# Reading a nanobody interface on a Gimesia DUF4258 protein

The surface this nanobody covers is a patchwork of helix, strand and loop, with aromatic side chains set among charged ones. It belongs to a DUF4258 domain-containing protein from Gimesia. The structures here are computed, and every verdict on binding is a prediction drawn from the modelled interface.

Target sequence: MPTTHTAEKRVRRAEEYRTRFQTKRDPEALNWILKNRLHSGMSRNSVEKEIGEEGEFQEASKWLKATGGTFRTSDDAYRWGPDESGRSVYLIFRDDVLVNFDPKDFDLD

Starting nanobody: QVQLVESGGGLVQAGDSLTLSCAASGRTFSLYIMGWFRQHPGKEREFVASINRSGRSTYYADSVKGRFTISRDDVKNMVYLQMNSLKPEDTAVYYCAATKNIFPLLAPEIVDYWGQGTQVTVSS

Folding the sequences together gives this model.
């Protein structure tokens, strides 16, 4: 378990990265937040607080239908980005809860 | 820039198996979600399968689930589609697709690079 001092460092780092994404659309900052601050089971409101901005609703029911039950057509997709590199990230929510999230999707070389 | 070249298509009989390959060239193959789409005559491209950047998550269209398997080899920069128990309904041009956009399911609207396609024809 991290100490109180270590937890304070992580909070300051998260705030720093939110600011970098907000002001510079920094791909590294967004990826760090997604990899280190998010997990399946979070509410959409909590995800938006961690990223520091609301996502844009993306109509994706046709795409989700093809998954064979991994995602439902009633799930909602939200987009963040594009970042400075032109990349966007889509997160999927079921009943306003983040589902099937894999933090390894945000590793960069 | 990424270039995608499909191979392995051909004419087969119903019930046969076939493996499609997609050779990816260019920078940093491991940054891409990879997938396969197919296009039946006179129809829009439809999703077949995708594999996330880590290779841990795979997704399949209902029509191929249980019969097709997608895999990736990041050392060789290859993506494969193993197609078993082929049906005439699987007849289509198959396209390899790649995107840096992060989406658990691959959609044509977010694809950055397409291959040229390889024809698969399944005779009854």
């Amino acid at each position: 378990m991290p100490t109180t001092h270590t937890a304070e460092k992580r909070v300051r780092r998260a705030e720093e990265y939110r600011t970098r994404f907000q002001t510079k659309r920094d791909p590294e900052a967004l990826n760090w937040i997604l990899k280190n601050r998010l997990h399946s089971g979070m509410s959409r409101n909590s995800v938006e607080k961690e990223i520091g901005e609301e996502g844009e609703f993306q109509e994706a029911s046709k795409w989700l239908k093809a998954t064979g039950g991994t995602f439902r057509t009633s799930d909602d997709a939200y987009r963040w980005g594009p970042d400075e590199s032109g990349r966007s990230v889509y997160l999927i929510f079921r009943d306003d809860v983040l589902v099937n999230f894999d933090p390894k999707d945000f590793d960069l070389d | 820039q990424v270039q995608l070249v499909e191979s392995g298509g051909g004419l087969v009989q119903a019930g046969d198996s076939l493996t499609l390959s997609c050779a990816a060239s260019g920078r940093t193959f491991s940054l891409y979600i990879m997938g396969w789409f197919r296009q039946h005559p006179g129809k829009e491209r439809e999703f077949v399968a995708s594999i996330n950047r880590s290779g841990r998550s795979t997704y399949y269209a209902d029509s191929v689930k249980g019969r097709f398997t997608i895999s990736r080899d990041d050392v060789k920069n290859m993506v494969y589609l193993q197609m078993n128990s082929l049906k005439p309904e699987d007849t289509a041009v198959y396209y390899c697709a790649a995107t840096k956009n992060i989406f658990p399911l691959l959609a044509p609207e977010i694809v950055d690079y397409w291959g040229q396609g390889t024809q698969v024809t399944v005779s009854s």

The nanobody's CDR3 loop lies across the target's helical W63 and the strand carrying V89 and Y90. CDR2 reaches the target's loop residues T70 and F71 and a helix bearing K104 and D105. Numbering runs sequentially along each chain, without an antibody scheme.

Each candidate makes one or more swaps in the parent, the best nanobody so far.

## 1. S57R

S57 in CDR2 only grazes target D102. What effect does S57R have on binding?

Result: Neutral. Predicted binding is about the same, and the parent stays.

The arginine brushes target N100 and D102 without forming a salt bridge. Opposite charges that are merely nearby seem to earn little.

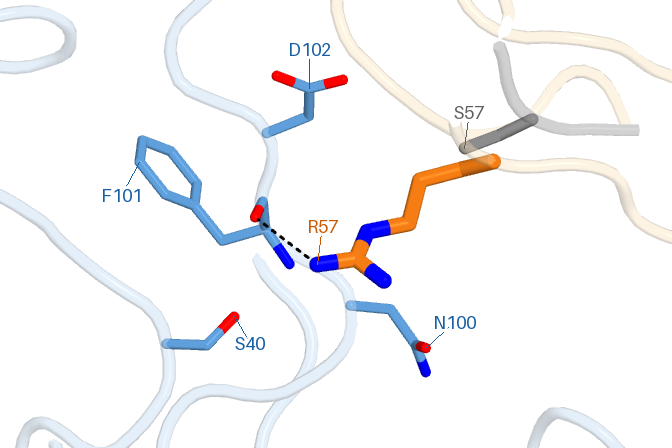
S57R near target N100 and D102, with the old side chain in gray, the new one in orange and target residues in blue. These views use one predicted model apiece and draw its polar contacts as dashes; the text follows the consensus of the predictions, so the two can differ.

## 2. R53Y

R53 in CDR2 rests against target D105 and hydrogen-bonds to the backbone of D105 and D107, close to the like charge of target R87. Does R53Y weaken or strengthen the grip?

Result: Neither. The modelled grip is essentially unchanged.

Tyrosine gives up those bonds and leans on target L108, while binder S57 gains a hydrogen bond to target D105. Relief from repulsion may help offset the losses. The swap is not kept.

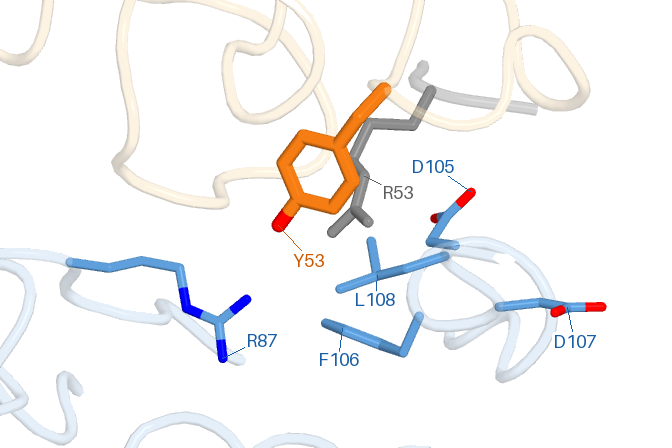
R53Y with target R87, D105, D107 and L108.

## 3. A107Q

A107 in CDR3 sits against target W63. Is A107Q beneficial?

Result: No, it is predicted to be inconsequential, so the parent stands.

Glutamine touches the same tryptophan and finds no new partner. There appears to be room here, but a longer polar side chain makes no use of it.

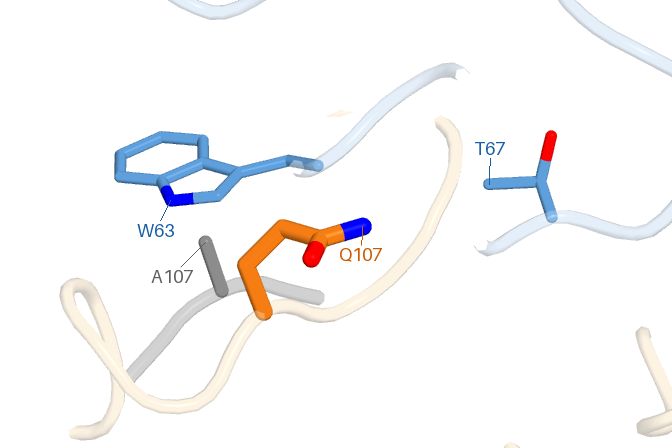
A107Q beside target W63 and T67.

## 4. R53K/K100F

R53 bonds to the target backbone at D105 and D107, and K100 in CDR3 lies along target R87. How does R53K/K100F fare against the parent?

Result: It fares about equally in the prediction and is not adopted.

Lysine keeps the bond to target D105 and the nearby like charge, but loses D107. Phenylalanine takes over the contact with target R87, so the interface changes little.

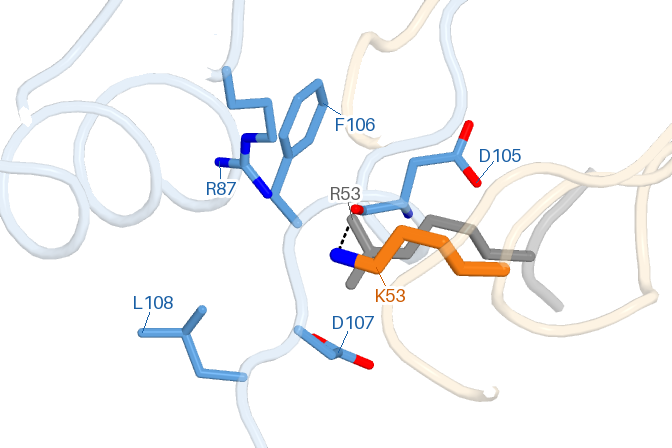
R53K with target R87, D105 and D107.

## 5. F103A/A107F

In CDR3, F103 contacts target W63, Y90 and I92, while A107 touches only W63. What does F103A/A107F do to binding?

Result: Favourable. Predicted binding improves greatly, and this becomes the parent.

F107 meets target W63 and L64, and A103 retains only Y90. Binder N101 and I102 gain contacts with target Y90 and R87, respectively. Moving the ring may cover the hydrophobic helix face while letting the loop settle against the strand, though neither swap is tested alone.

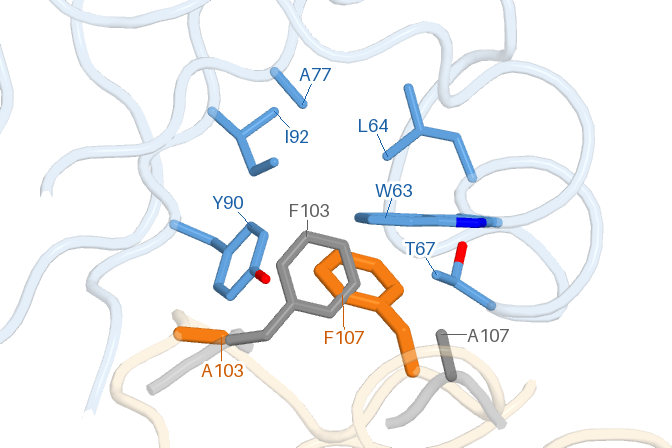
F103A/A107F among target W63, L64, Y90 and I92.

## 6. N52A/N101T

N52 in CDR2 hydrogen-bonds to target D105. N101 in CDR3 bonds to the backbone of target S88 and touches Y90. Does N52A/N101T loosen or tighten the hold?

Result: It loosens the predicted hold considerably, and the pair is dropped.

Both replacements still touch their partners, but neither keeps its hydrogen bond. Those losses are a likely cause, even with binder S57 picking up a bond to target D105.

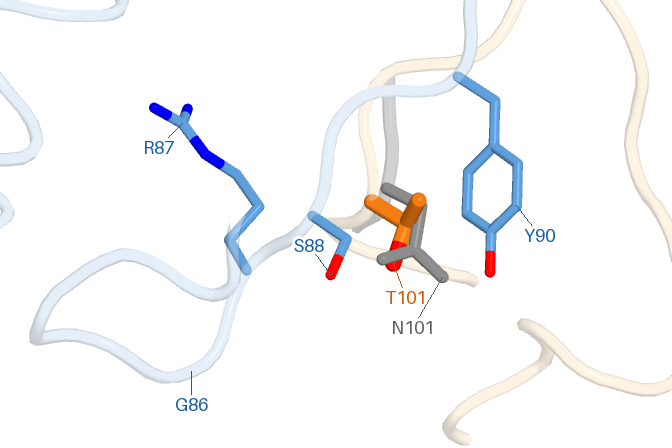
N101T beside target S88 and Y90.

## 7. I33S

I33 in CDR1 makes no steady contact with the target. Can I33S be considered beneficial?

Result: Yes, it is predicted to be beneficial, and it joins the parent.

Serine makes no steady contact either. Elsewhere, binder L106 gains target T67 and F71, and framework K65 bonds to the backbone of target G68. Binder L105 leaves target F71, and binder E109 loses its bond to target W63. The effect looks indirect: a smaller residue may let CDR3 sit differently.

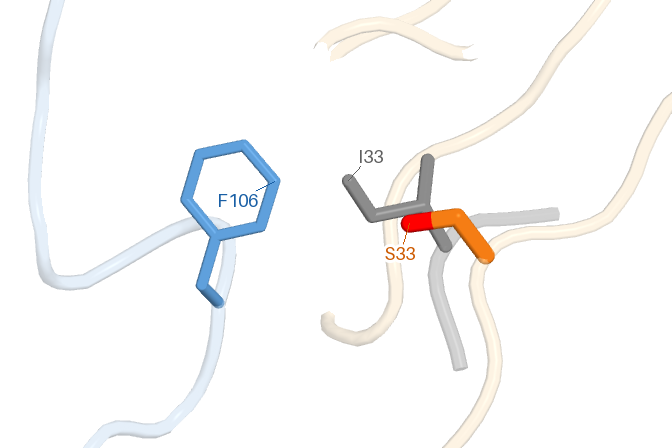
I33S with target F106.

## 8. L106G

L106 in CDR3 nestles against target T67 and F71. How does L106G compare with the parent?

Result: It fares far worse in the model and is discarded.

Glycine only skims target W63 and T67. The pose shifts, and binder Y59 leaves target T70 and F71. Removing the leucine probably takes away a hydrophobic support and makes the loop more flexible.

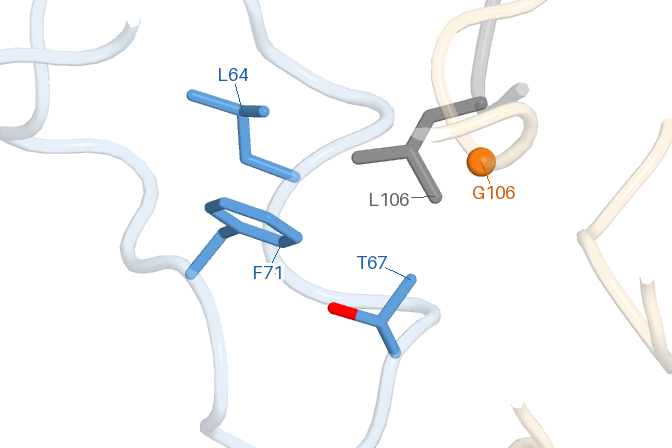
L106G beside target L64, T67 and F71.

## 9. F107I/E109K

F107 now covers target A60 and W63, while its CDR3 neighbour E109 just brushes W63. How does F107I/E109K affect binding?

Result: Unfavourable. Predicted binding suffers badly, so the parent stays.

Isoleucine keeps target W63 but loses A60, and lysine grazes target Q58. Binder P108 comes off the tryptophan, and framework E44 loses its salt bridge to target K62. The missing ring, the reversed charge or both could be responsible.

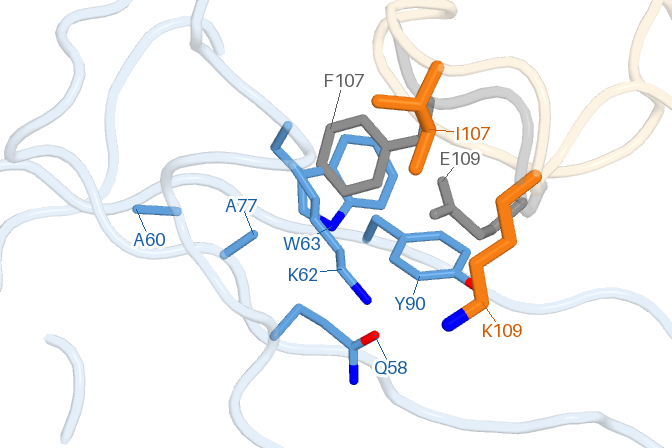
F107I/E109K near target Q58, A60, K62 and W63.

## 10. R53A/A103M

In this parent, R53 sits near the like charge of target R87, and A103 touches target Y90. Does R53A/A103M weaken or strengthen the grip?

Result: It weakens the computed grip sharply and is set aside.

A53 hardly reaches target L108, and M103, despite its size, has only a faint contact with Y90. A poor fit for bulk at 103 would agree with candidate 5, but the loss of the arginine may also matter.

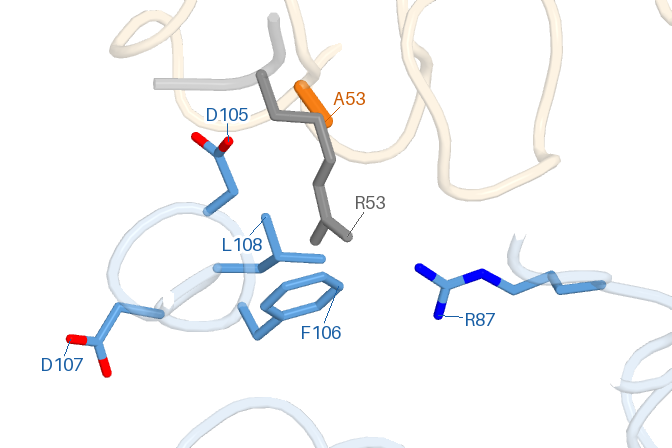
R53A with target R87, D105 and L108.

## 11. S54E

S54 in CDR2 rests against target K104. Does S54E help the nanobody engage?

Result: No, it is predicted to be strongly detrimental and is not kept.

Glutamate touches the lysine without forming a salt bridge, and it brings a negative charge close to target D107. Repulsion is the likely cost: this lysine has acidic neighbours.

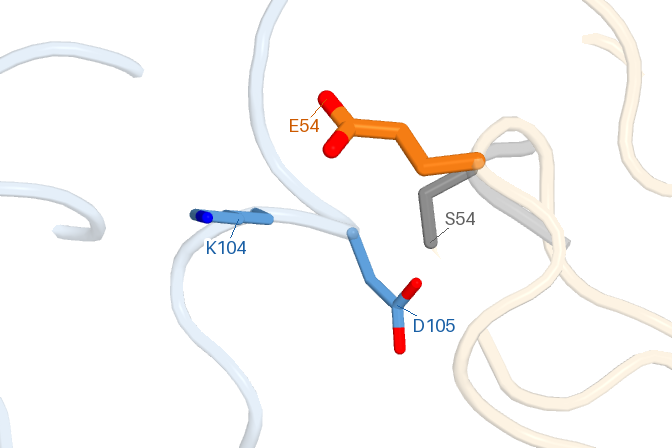
S54E beside target K104 and D105.

## 12. I110Y

I110 in CDR3 lies against target Y90. How does I110Y fare?

Result: It fares much worse than the parent in the prediction and is dropped.

Tyrosine keeps the Y90 contact and adds a hydrogen bond to target Q58, so the contacts do not explain the decline. An extra bond is no guarantee of a better design.

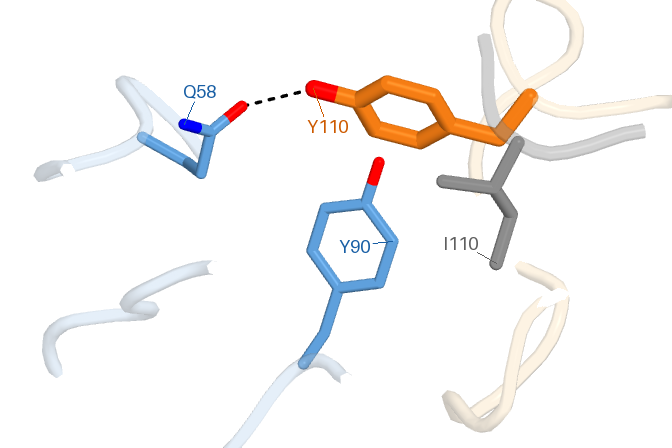
I110Y with target Q58 and Y90.

## 13. Y59W

Y59 in CDR2 spans target T70 and F71. What is the effect of Y59W?

Result: Unfavourable. Predicted binding declines, and tyrosine stays.

Tryptophan holds target F71 but loses T70, and the salt bridge between binder E44 and target K62 disappears. The larger ring system seems to match this loop less well.

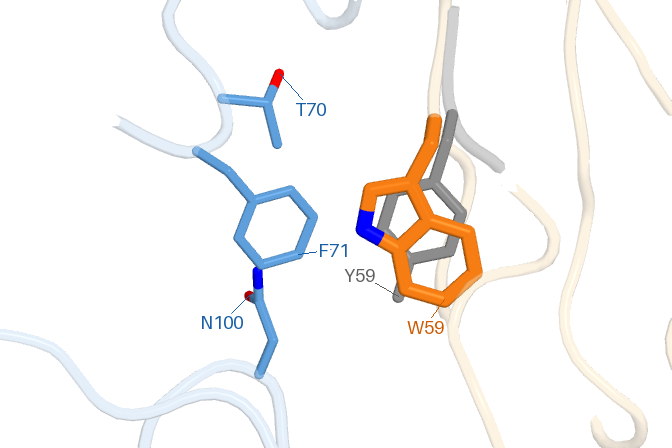
Y59W beside target T70 and F71.

## 14. R56K/N101A

R56 in CDR2 leans on target K104, and N101 contacts target Y90 and bonds to the S88 backbone. Does R56K/N101A tighten or loosen the hold?

Result: It loosens the modelled hold greatly, leaving the parent in place.

K56 scarcely meets target K104. A101 keeps Y90 but has no side chain group to bond with S88. That loss echoes candidate 6, although a second swap again clouds the cause.

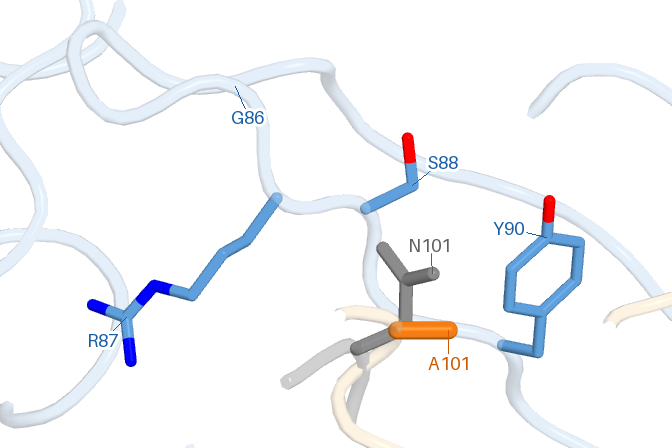
N101A beside target S88 and Y90.

## 15. N101Q/L106F

N101 engages target S88 and Y90, and L106 engages target T67 and F71. Is N101Q/L106F beneficial?

Result: No, it is expected to be highly detrimental, and neither swap is kept.

Glutamine preserves the S88 bond but loses Y90. The new phenylalanine finds no steady contact, and binder L105 takes its place. Framework D62 and K65 lose their bonds to target A66 and G68. Even swaps within a chemical family can apparently upset a closely fitted loop.

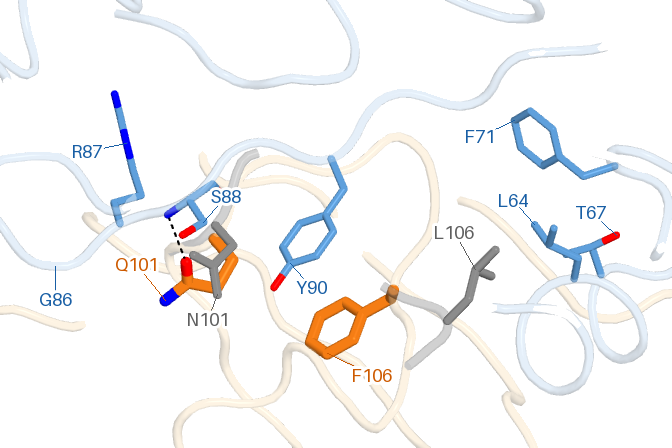
N101Q/L106F with target T67, F71, S88 and Y90.

## 16. Y59N

The parent's Y59 touches both T70 and F71 on the target. How does Y59N measure up?

Result: It fares far worse in the model and is discarded.

Asparagine keeps target T70 but loses F71, and binder K65 loses its bond to target G68. A new salt bridge from binder R56 to target D102 does not compensate. Taken with Y59W, this suggests that tyrosine has the shape to reach both loop residues.

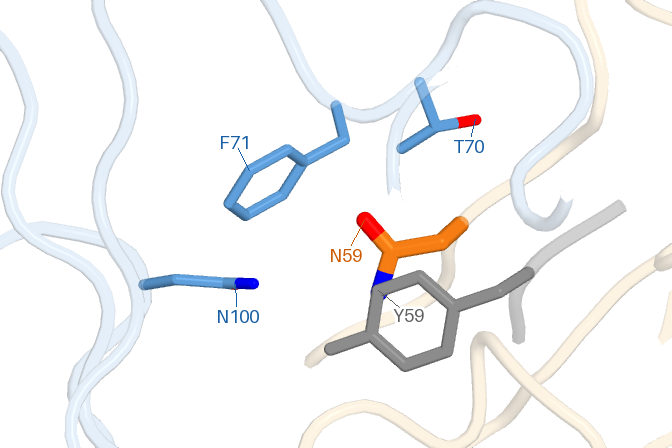
Y59N beside target T70 and F71.

## 17. S57Y/P108I

S57 has no steady target contact in this parent, while P108 in CDR3 sits against target W63. What does S57Y/P108I do to binding?

Result: Unfavourable. Predicted binding falls steeply, so the parent stands.

Y57 reaches target T70, N100 and D102, but I108 makes no steady contact. Binder Y59 loses target T70, and the framework loses its bonds to target K62 and A66. Tyrosine may crowd its neighbour, or the loop may need proline's rigidity.

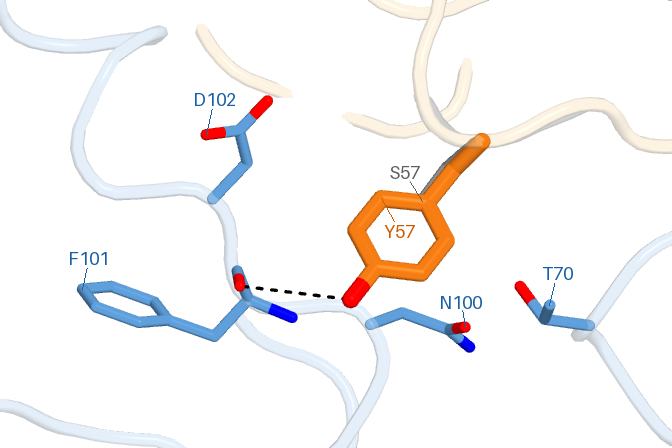
S57Y near target T70, N100 and D102, with the old binder laid onto the new pose.

## 18. S33T/K100A

S33 has no steady target contact, and K100 lightly brushes target S85, G86 and R87. Does S33T/K100A weaken or strengthen the grip?

Result: It weakens the predicted grip markedly and is not adopted.

T33 stays clear of the target, A100 grazes only R87, and binder I102 loses its own R87 contact. Such small changes hardly explain the drop. Either position may help shape CDR3.

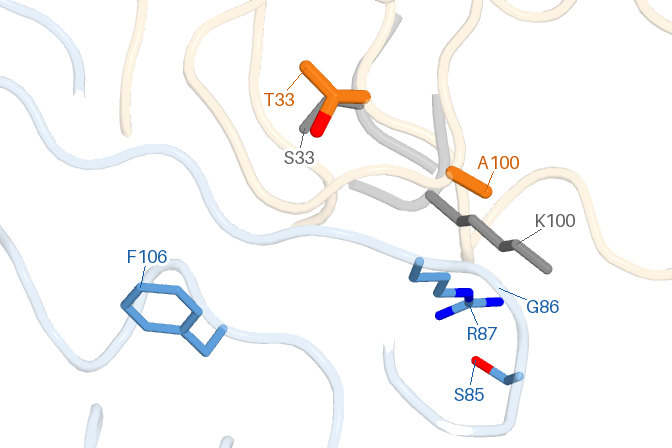
S33T/K100A with target S85, G86, R87 and F106.

## 19. R53W/S57D

R53 lies near target R87, and S57 has no steady partner. Is R53W/S57D good for engagement?

Result: No, it is predicted to be detrimental, and the parent stays.

Tryptophan contacts target D105 and F106 and bonds to the D105 backbone. Aspartate, however, puts a like charge beside D105, and binder N52 loses contact with that residue. Repulsion may outweigh the new packing, though the swaps cannot be separated.

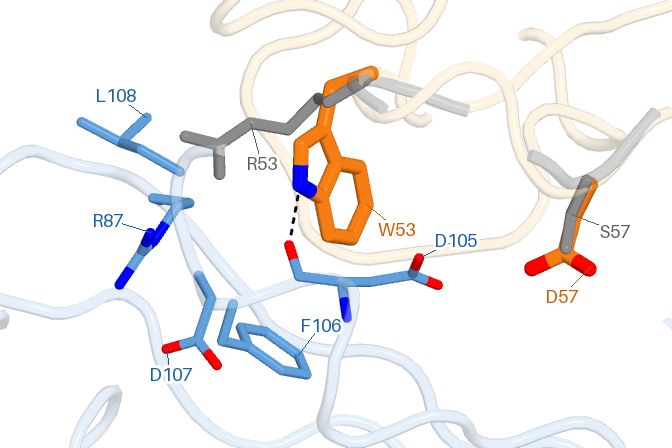
R53W/S57D near target R87, D105 and F106.

## What this target wants

The best design is candidate 7, which carries I33S/F103A/A107F. It is predicted to bind far better than the starting nanobody, and its modelled interface is confident.

Final nanobody: QVQLVESGGGLVQAGDSLTLSCAASGRTFSLYSMGWFRQHPGKEREFVASINRSGRSTYYADSVKGRFTISRDDVKNMVYLQMNSLKPEDTAVYYCAATKNIAPLLFPEIVDYWGQGTQVTVSS

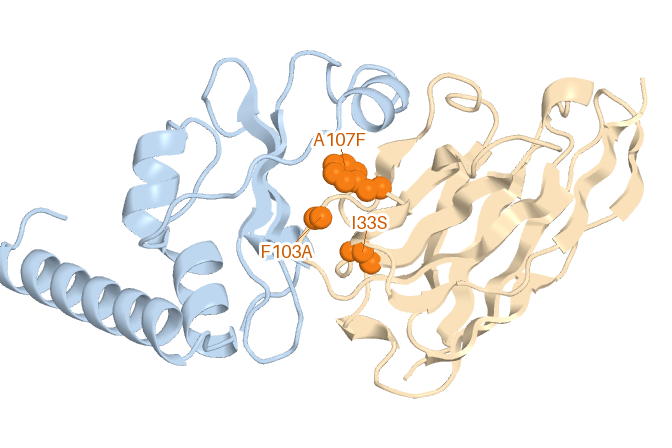
The final complex, with the target in pale blue, the binder in pale orange and side chains that differ from the start as orange spheres.

The predictions favour a closely fitted, largely hydrophobic CDR3. Binder F107 and P108 cover target W63, with the aromatic ring at 107 paired with a small alanine at 103. Leucine at 106 and P104 meet target F71. Along the target strand, binder I102 makes backbone hydrogen bonds to S88 and Y90, and isoleucine is preferred to tyrosine at 110. Asparagine at 101 both bonds to target S88 and touches Y90, although its replacements are only tested in pairs.

Outside CDR3, the models favour tyrosine at 59 against target T70 and F71, and a small serine at 33 despite its lack of steady contact. Framework E44, D62 and K65 add polar links to target K62, A66 and G68. Binder positions 53 and 57 tolerate some change in the starting design, with no predicted gain.

The predictions argue against acidic CDR2 side chains near target D105 and D107, against shrinking L106 or Y59, and against assuming that a bigger ring fits better. On this surface, a new contact appears to count for less than keeping CDR3 seated across the target's W63, F71 and Y90.